# Nanobody mutations at the interface with adenosylcobinamide kinase

The nanobody covers a patch of helices and loops on bacterial adenosylcobinamide kinase, where tyrosines and leucines lie among polar side chains. Every statement about binding here rests on a prediction, with structures and outcomes alike computed rather than measured.

Target sequence: MSGKIILVTGGARSGKSTFAEQYASEQRKTVAYIATAQIYDTEMQERVTMHRERRPNNWLTYEAPYADADTIKAAAASADVILFDCLTLYTSNLLLSSEAHKHREERVSYILNRVEQLIEAARQSTATVIFVTNEVGLGIVPDNALAREYRDMAGWVNQKVAASAEEVYLVVSGLPVELKKLAVKLGEGGVRHG

Starting nanobody: EVQLVESGGGLVQPGGSLRLSCAASGGTHGLAESGWFRQAPGKEREFVAAINLLIESTAYADSVKGRFTISADNSKNTAYLQMNSLKPEDTAVYYCAKLEGGRPTDWGQGTLVTVSS

Modelled complex:
């Protein structure tokens, strides 16, 4: 049985988190929430720290700044829907981990491979996995090289997950649009409108 | 190899405010992720606040939420901690740290904040 992947993206303050939470809730199934915000204590140094606590709305919460395939597997064992919040925080965590690779190409390969592992785990599960992310590249171009590298990386991560997702939602000003219903497919002889 | 210098500490009455600054020099990446920690006499160093400029996110210890605000100015390579509604239990040496994936890798020398009548 193959897990369903959904991507929800948008800008800062777009309503994307609210939409993703509502989407998850409207499935009327058990939900696990994977939080990727950093944890600032000594155990953060070990990278794979999962904390489980109940949300006020009865969602199980996994605190996993460095989520991996085992994170998805554990969440899928306890829930039918997984809300992964978020890919841009996750990407930042990986990029800023200084034991990562010294060369840009190695950092790119590392991060994309980690994201591929999440996608593969989601596919092998019975859960619907909703990834939340940002359209970082639509903002102001940053004034420093590391922030520009992060911007590029976030864009590539979004493309990789979107390619695997059955549904991709862009939320703008609180209004979600399902992009795969609108996306143009290019082929021989030009652009097709649908 | 980054050098961090804190400033802005001092003596202040309960209910007062202070703004701490942390200027970074050297190193190659500045303060893309940085934090403030504090150590009261006889206690372990504890987390106060962190900021990640790549994603514009902040985190705070529960004891300071709503009273302290972390910010940074990437063009000046400087992080700030605005401390409002100060209490005697906020008395400590405050340290700025450069963070790499949440892990402190470089520390400043600290600046003393004393909150007392």
């Amino acid at each position: 049985m193959s897990g369903k992947i959904i991507l929800v993206t948008g800008g800062a303050r777009s309503g994307k988190s609210t939409f993703a939470e509502q989407y998850a809730s409207e499935q009327r199934k058990t939900v696990a929430y994977i939080a990727t915000a950093q944890i600032y204590d000594t155990e953060m140094q070990e990278r794979v720290t999962m904390h489980r606590e109940r949300r006020p709305n009865n969602w199980l919460t996994y605190e996993a700044p460095y989520a991996d395939a085992d994170t998805i597997k554990a969440a899928a064992a306890s829930a039918d829907v997984i809300l992964f919040d978020c890919l841009t925080l996750y990407t930042s965590n990986l990029l800023l981990s200084s034991e990562a690779h010294k060369h840009r190409e190695e950092r790119v390969s590392y991060i994309l491979n980690r994201v591929e592992q999440l996608i593969e785990a989601a596919r092998q599960s019975t859960a619907t996995v909703i990834f939340v992310t940002n359209e970082v590249g639509l903002g102001i171009v940053p004034d420093n090289a590391l922030a520009r590298e992060y911007r590029d990386m976030a864009g590539w991560v979004n493309q990789k997950v979107a390619a695997s997702a059955e549904e991709v939602y862009l939320v703008v000003s609180g209004l979600p649009v399902e992009l795969k219903k609108l996306a143009v497919k290019l082929g021989e002889g030009g652009v097709r409108h649908g | 190899e980054v050098q961090l210098v804190e400033s802005g500490g001092g003596l202040v009455q309960p209910g007062g405010s202070l703004r701490l600054s942390c200027a970074a020099s050297g190193g190659t990446h500045g303060l893309a992720e940085s934090g403030w920690f504090r150590q009261a006499p006889g206690k372990e160093r504890e987390f106060v606040a962190a900021i990640n400029l790549l994603i514009e996110s902040t985190a705070y210890a529960d004891s300071v939420k709503g009273r302290f605000t972390i910010s940074a100015d990437n063009s000046k390579n400087t992080a700030y901690l605005q401390m409002n509604s100060l209490k005697p239990e906020d008395t400590a040496v405050y340290y700025c740290a450069k963070l790499e994936g949440g892990r402190p890798t470089d520390w400043g020398q600290g600046t003393l904040v004393t909150v007392s009548s």

Numbering runs sequentially along each chain, without an antibody scheme. Each variant is built on, and compared with, the current lead, initially the starting nanobody.

Variant 1. E33R and E100V replace CDR1 Glu33, which hydrogen-bonds to target Tyr40 and contacts Leu96, and CDR3 Glu100, which rests on target Ser98. The pair is predicted to be tolerated, without gain, and is not kept. In a shifted pose, Arg33 bonds to the target's Ile39 backbone and forms a salt bridge with Asp41, while Val100 has no steady partner. New and lost contacts may cancel.

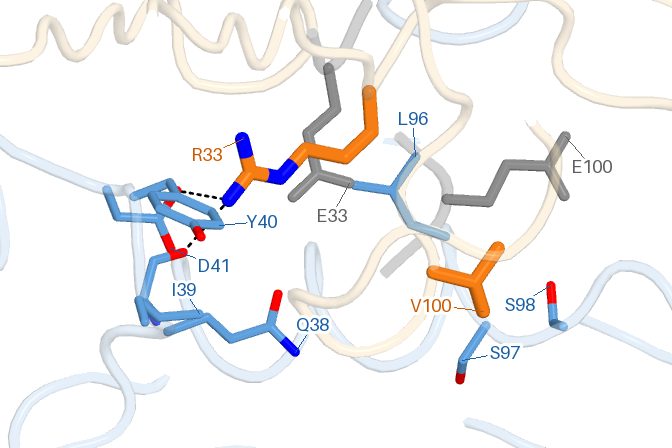
E33R and E100V near target Tyr40, Asp41 and Ser98, with old side chains gray, new ones orange and target residues blue. Dashes in these pictures mark polar contacts in a single prediction; the discussion ignores those that don't recur across predictions.

Variant 2. L54M changes CDR2 Leu54, which lies against target Leu96, Ala147 and Tyr150; G101M changes CDR3 Gly101, whose backbone bonds to target Gln38 and Tyr66. The predicted loss is large. No reliable pose emerges, though methionine may fit the hydrophobic patch less well than branched leucine.

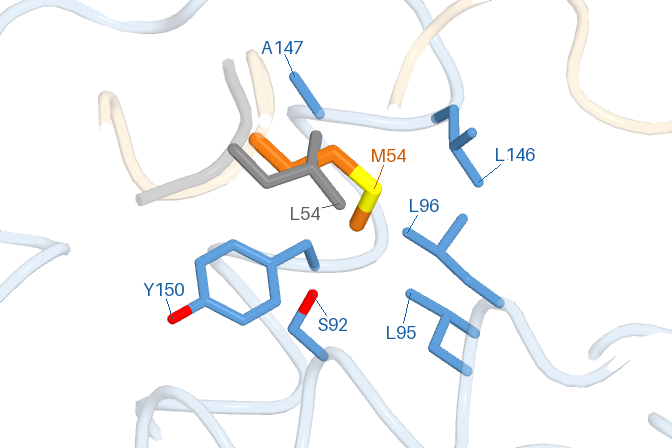
L54M among target Leu96, Ala147 and Tyr150.

Variant 3. A32K and L54K put lysines at CDR1 Ala32, which grazes target Leu96 and Leu146, and at binder Leu54 on the same patch. They are expected to reduce affinity sharply. The nanobody cannot be placed with confidence; burying charge among nonpolar side chains is a plausible cost.

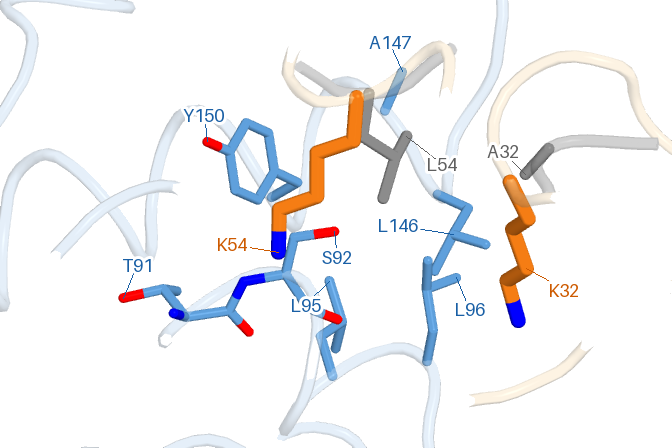
L54K and A32K laid onto the earlier design's pose, near target Leu96, Leu146 and Tyr150.

Variant 4. A32Y, E33V and N52I alter Ala32, Glu33 and CDR2 Asn52, the latter two hydrogen-bonded to target Tyr40 and Ser92 respectively. This set is predicted to be very damaging. The pose is uncertain, but neither valine nor isoleucine can make those side-chain bonds, which may contribute.

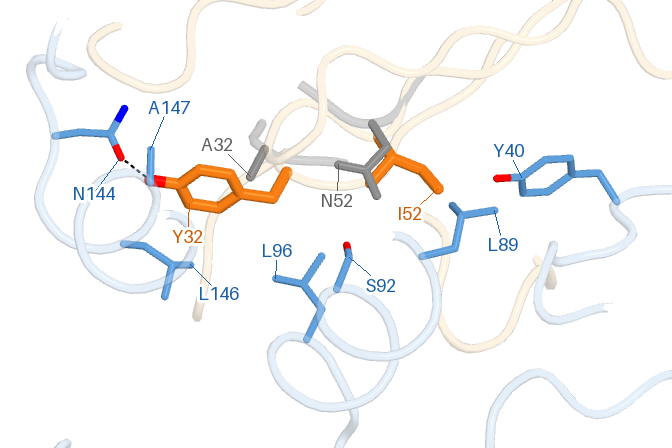
A32Y and N52I beside target Ser92, Leu96 and Leu146.

Variant 5. A32G and I55V trim Ala32, near target Leu96 and Leu146, and CDR2 Ile55, which sits on target Leu89 and Tyr150. The pair is expected to enhance affinity and becomes the current lead. Both positions keep their contacts, and binder Glu33 now also packs against target Tyr40. Smaller residues may let the loops settle better.

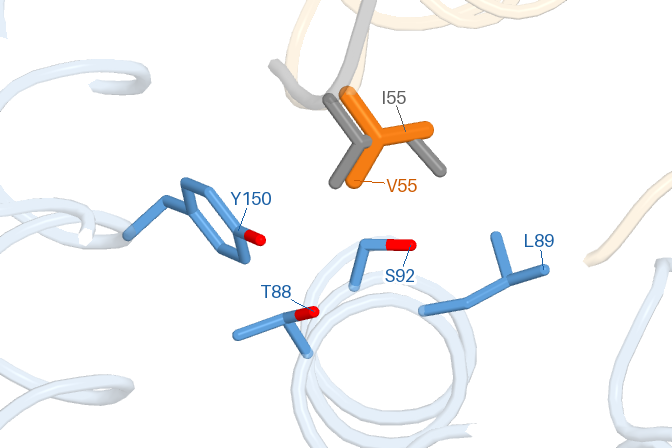
I55V next to target Leu89 and Tyr150.

Variant 6. T28R and E33N replace CDR1 Thr28, which has no steady contact, and Glu33, the partner of target Tyr40. Together they are expected to hurt. Arg28 only brushes target Lys102, and Asn33 lies on target Leu96 without bonding to Tyr40. Losing that tyrosine contact is a likely cause.

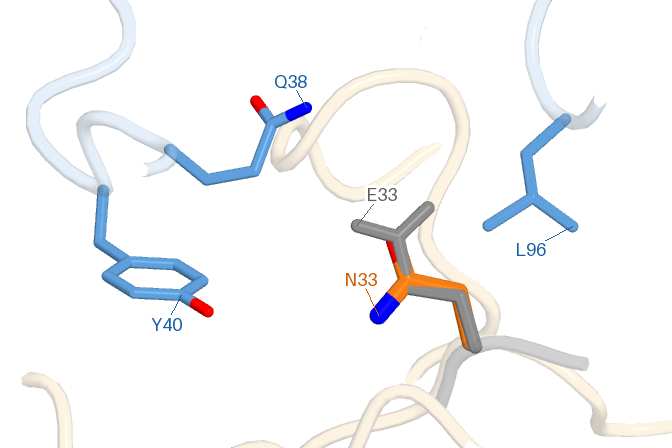
E33N with target Gln38, Tyr40 and Leu96.

Variant 7. N52D, L99V and G101R change Asn52, bonded to target Ser92; CDR3 Leu99, against target Tyr40; and Gly101, which in this lead shares a backbone hydrogen bond with target Leu96. The result is a predicted loss. Asp52 and Val99 retain their partners, while Arg101 trades the Leu96 bond for a backbone bond to target Gln45 and packing on Tyr66. These contacts single out no cause.

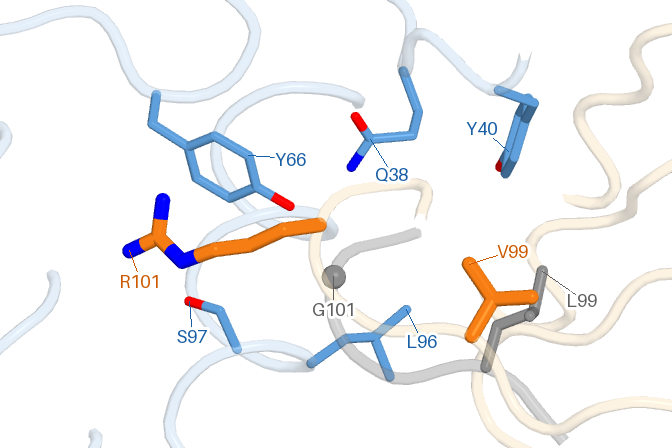
G101R and L99V near target Tyr40, Tyr66 and Leu96.

Variant 8. G32K, L99M and E100Q replace Gly32, which skims target Leu96 and Leu146; Leu99, on target Tyr40; and Glu100, lightly touching target Leu96 to Ser98. Affinity is expected to fall. Lys32 presses on both target leucines and Met99 stays on Tyr40, but the pose shifts and binder Glu33 and Ala50 lose that tyrosine, which may explain the decline.

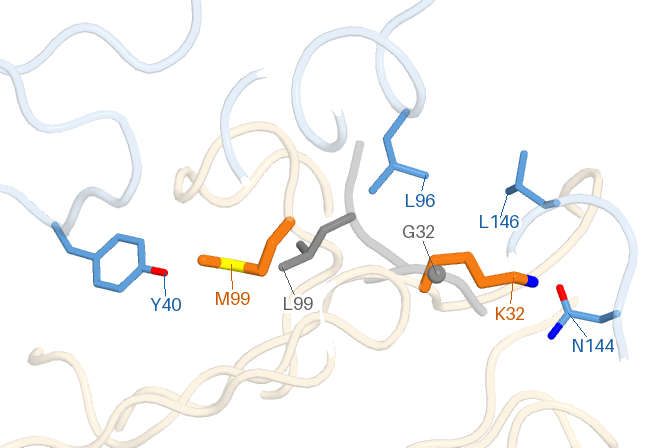
G32K and L99M beside target Tyr40, Leu96 and Leu146.

Variant 9. T28R, H29F and E100H change CDR1 Thr28 and His29, neither steadily engaged in this lead, and Glu100, loosely against target Leu96 to Ser98. The set is predicted to be advantageous and becomes the current lead. Phe29 nestles against target Leu95, Leu96, Glu99, Arg107 and Leu146, and its backbone bonds to Glu99. Arg28 bonds to that glutamate's backbone and lies along target Lys102, despite the nearby positive charge of Arg107. His100 meets target Ser97, and binder Lys98 gains a salt bridge to target Glu99. Burial of the phenyl ring probably contributes, although no mutation is tested alone.

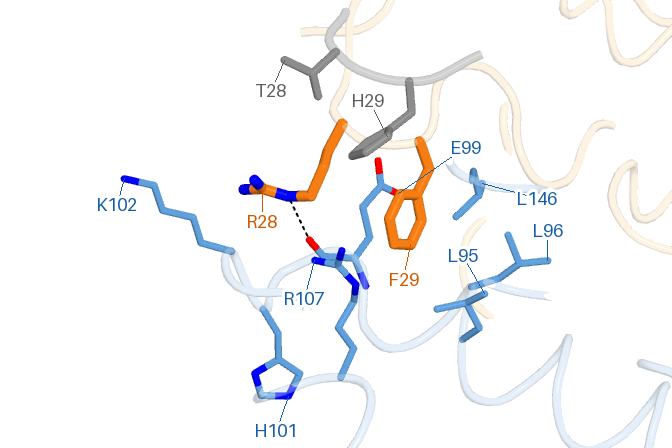
H29F and T28R among target Leu95, Leu96, Glu99, Lys102 and Arg107.

Variant 10. R28E and G102T replace Arg28, on target Glu99 and Lys102, and CDR3 Gly102, whose backbone bonds to target Gln45. A large predicted loss follows. Thr102 reaches target Gln38 and Tyr40, but Glu28 is disengaged, and Phe29 loses target Leu95, Leu96 and its bond to Glu99. An acid near that glutamate may unsettle CDR1.

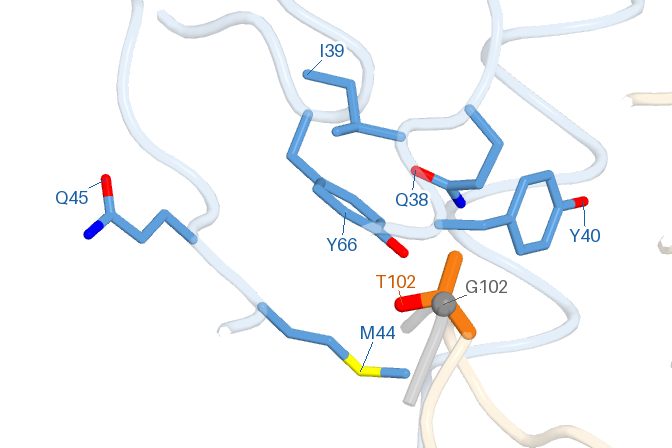
G102T near target Gln38, Tyr40 and Gln45.

Variant 11. F29Y and V55L enlarge Phe29, among the target's leucines, and Val55, on target Tyr150. They are expected to hurt considerably. With no dependable pose, the reason is conjecture: either site may lack room, or the added hydroxyl may be costly to bury.

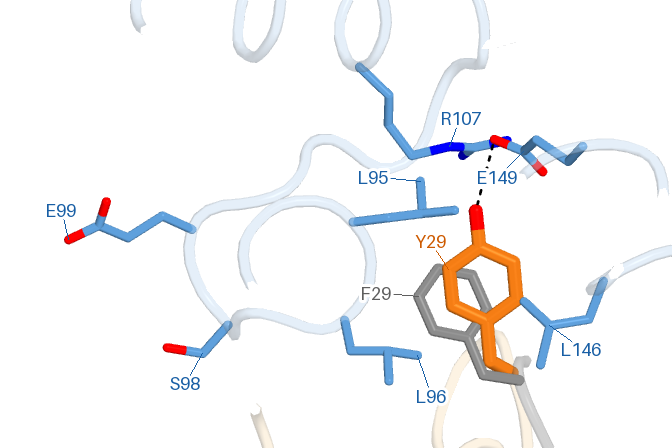
F29Y beside target Leu95, Leu96 and Leu146.

Variant 12. G101S and G102D replace Gly101, now just grazing target Gln38, Gln45 and Tyr66, and Gly102, bonded to that same Gln45. The pair is predicted to be severely damaging. No convincing complex forms in the model; the loop may need glycine's flexibility at 102, or may not accept an acid there.

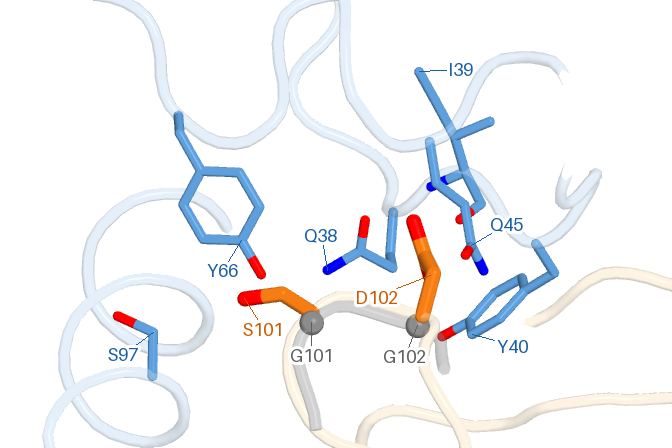
G102D and G101S laid onto the earlier design's pose, near target Gln38, Gln45 and Tyr66.

Variant 13. R28D and H100Y exchange Arg28, on target Glu99 and Lys102, and His100, on target Ser97. They are expected to reduce affinity. Tyr100 bonds to the target's Ser97 backbone and also reaches Glu99, but Asp28 holds no contact and Phe29 loses its backbone bond. The CDR1 losses seem to outweigh the CDR3 additions.

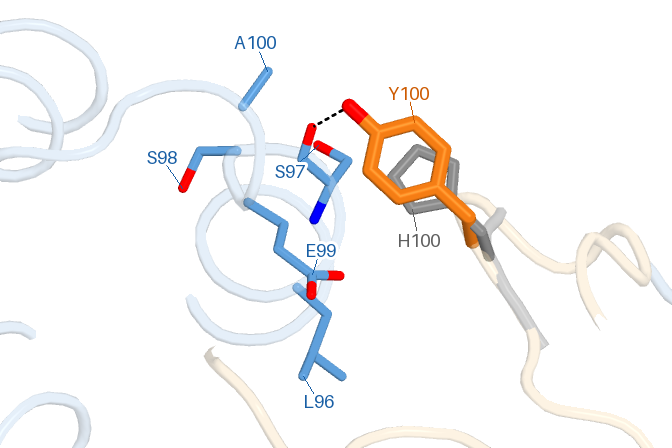
H100Y alongside target Ser97 and Glu99.

Variant 14. S34G and G101R change CDR1 Ser34, which lacks a steady contact, and Gly101, lightly touching target Gln38, Gln45 and Tyr66. This brings a predicted gain, and the variant becomes the current lead. Arg101 lies against target Tyr66, while Gly34 remains unengaged. Arginine packs well on aromatic rings, but G101R also appears in the predicted loss of variant 7, so the accompanying residues probably matter.

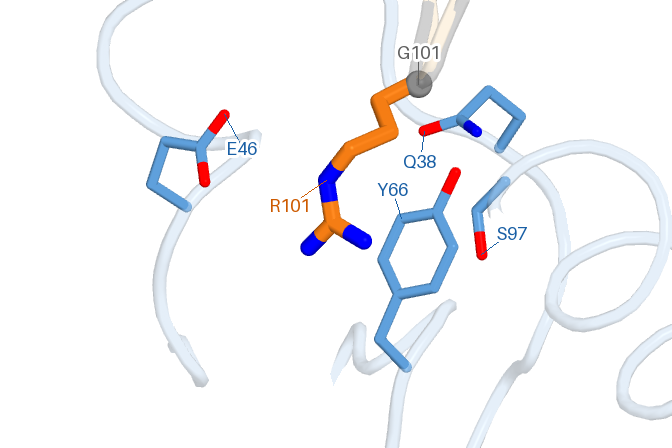
G101R near target Gln38 and Tyr66.

Variant 15. R28S and F29L shrink Arg28, on target Glu99 and Lys102, and Phe29, against target Leu95, Leu96 and Leu146. Predicted affinity drops steeply. Neither new residue keeps a steady contact, suggesting that the smaller pair cannot hold CDR1 on this surface.

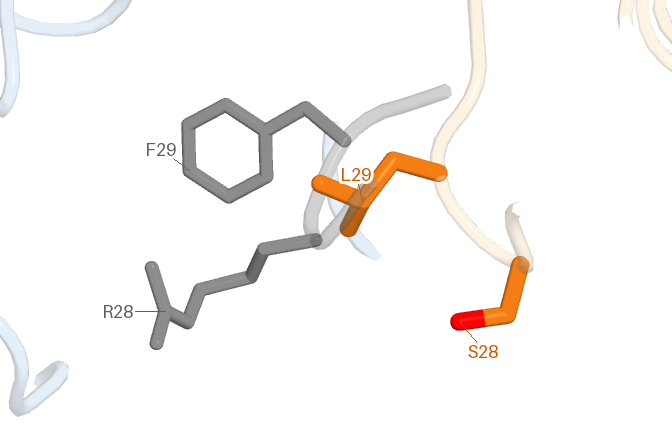
F29L and R28S, with the old binder laid onto the new pose.

The best design overall is variant 14, carrying T28R, H29F, A32G, S34G, I55V, E100H and G101R. Its predicted gain over the start is large, and its interface is modelled with confidence.

Final sequence: EVQLVESGGGLVQPGGSLRLSCAASGGRFGLGEGGWFRQAPGKEREFVAAINLLVESTAYADSVKGRFTISADNSKNTAYLQMNSLKPEDTAVYYCAKLHRGRPTDWGQGTLVTVSS

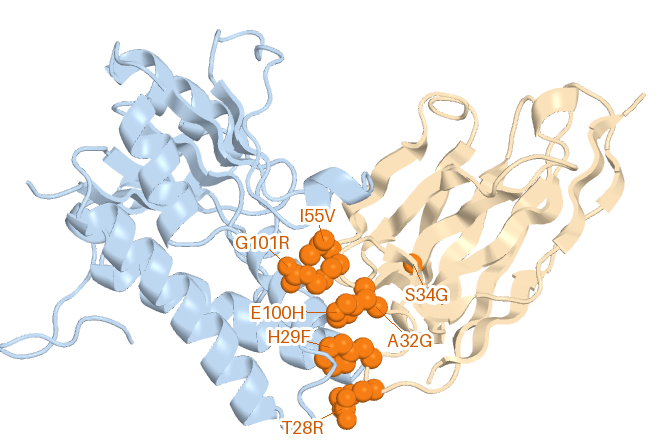
The final complex, with the target pale blue, the binder pale orange and side chains that differ from the start as orange spheres.

The predictions favor a binder that covers the target's hydrophobic helical patch, with phenylalanine at 29 against target Leu95, Leu96 and Leu146, and branched aliphatic Leu54 and Val55 on target Tyr150. They also favor surrounding target Tyr40 with the binder's framework Phe47, along with Ala50, Ala59, Leu99 and a hydrogen bond from Glu33. Polar support comes from binder Asn52 on target Ser92 and from binder Arg28 and Lys98 on target Glu99. The preferred design has glycines at 32, 34 and 102, and Arg101 against target Tyr66.

Because mutations come in groups, the warnings are tentative. The predictions argue against acids at binder position 28, lysine on the hydrophobic patch, replacing binder Phe29, Leu54 or Gly102, and giving up contact with target Tyr40 without compensation.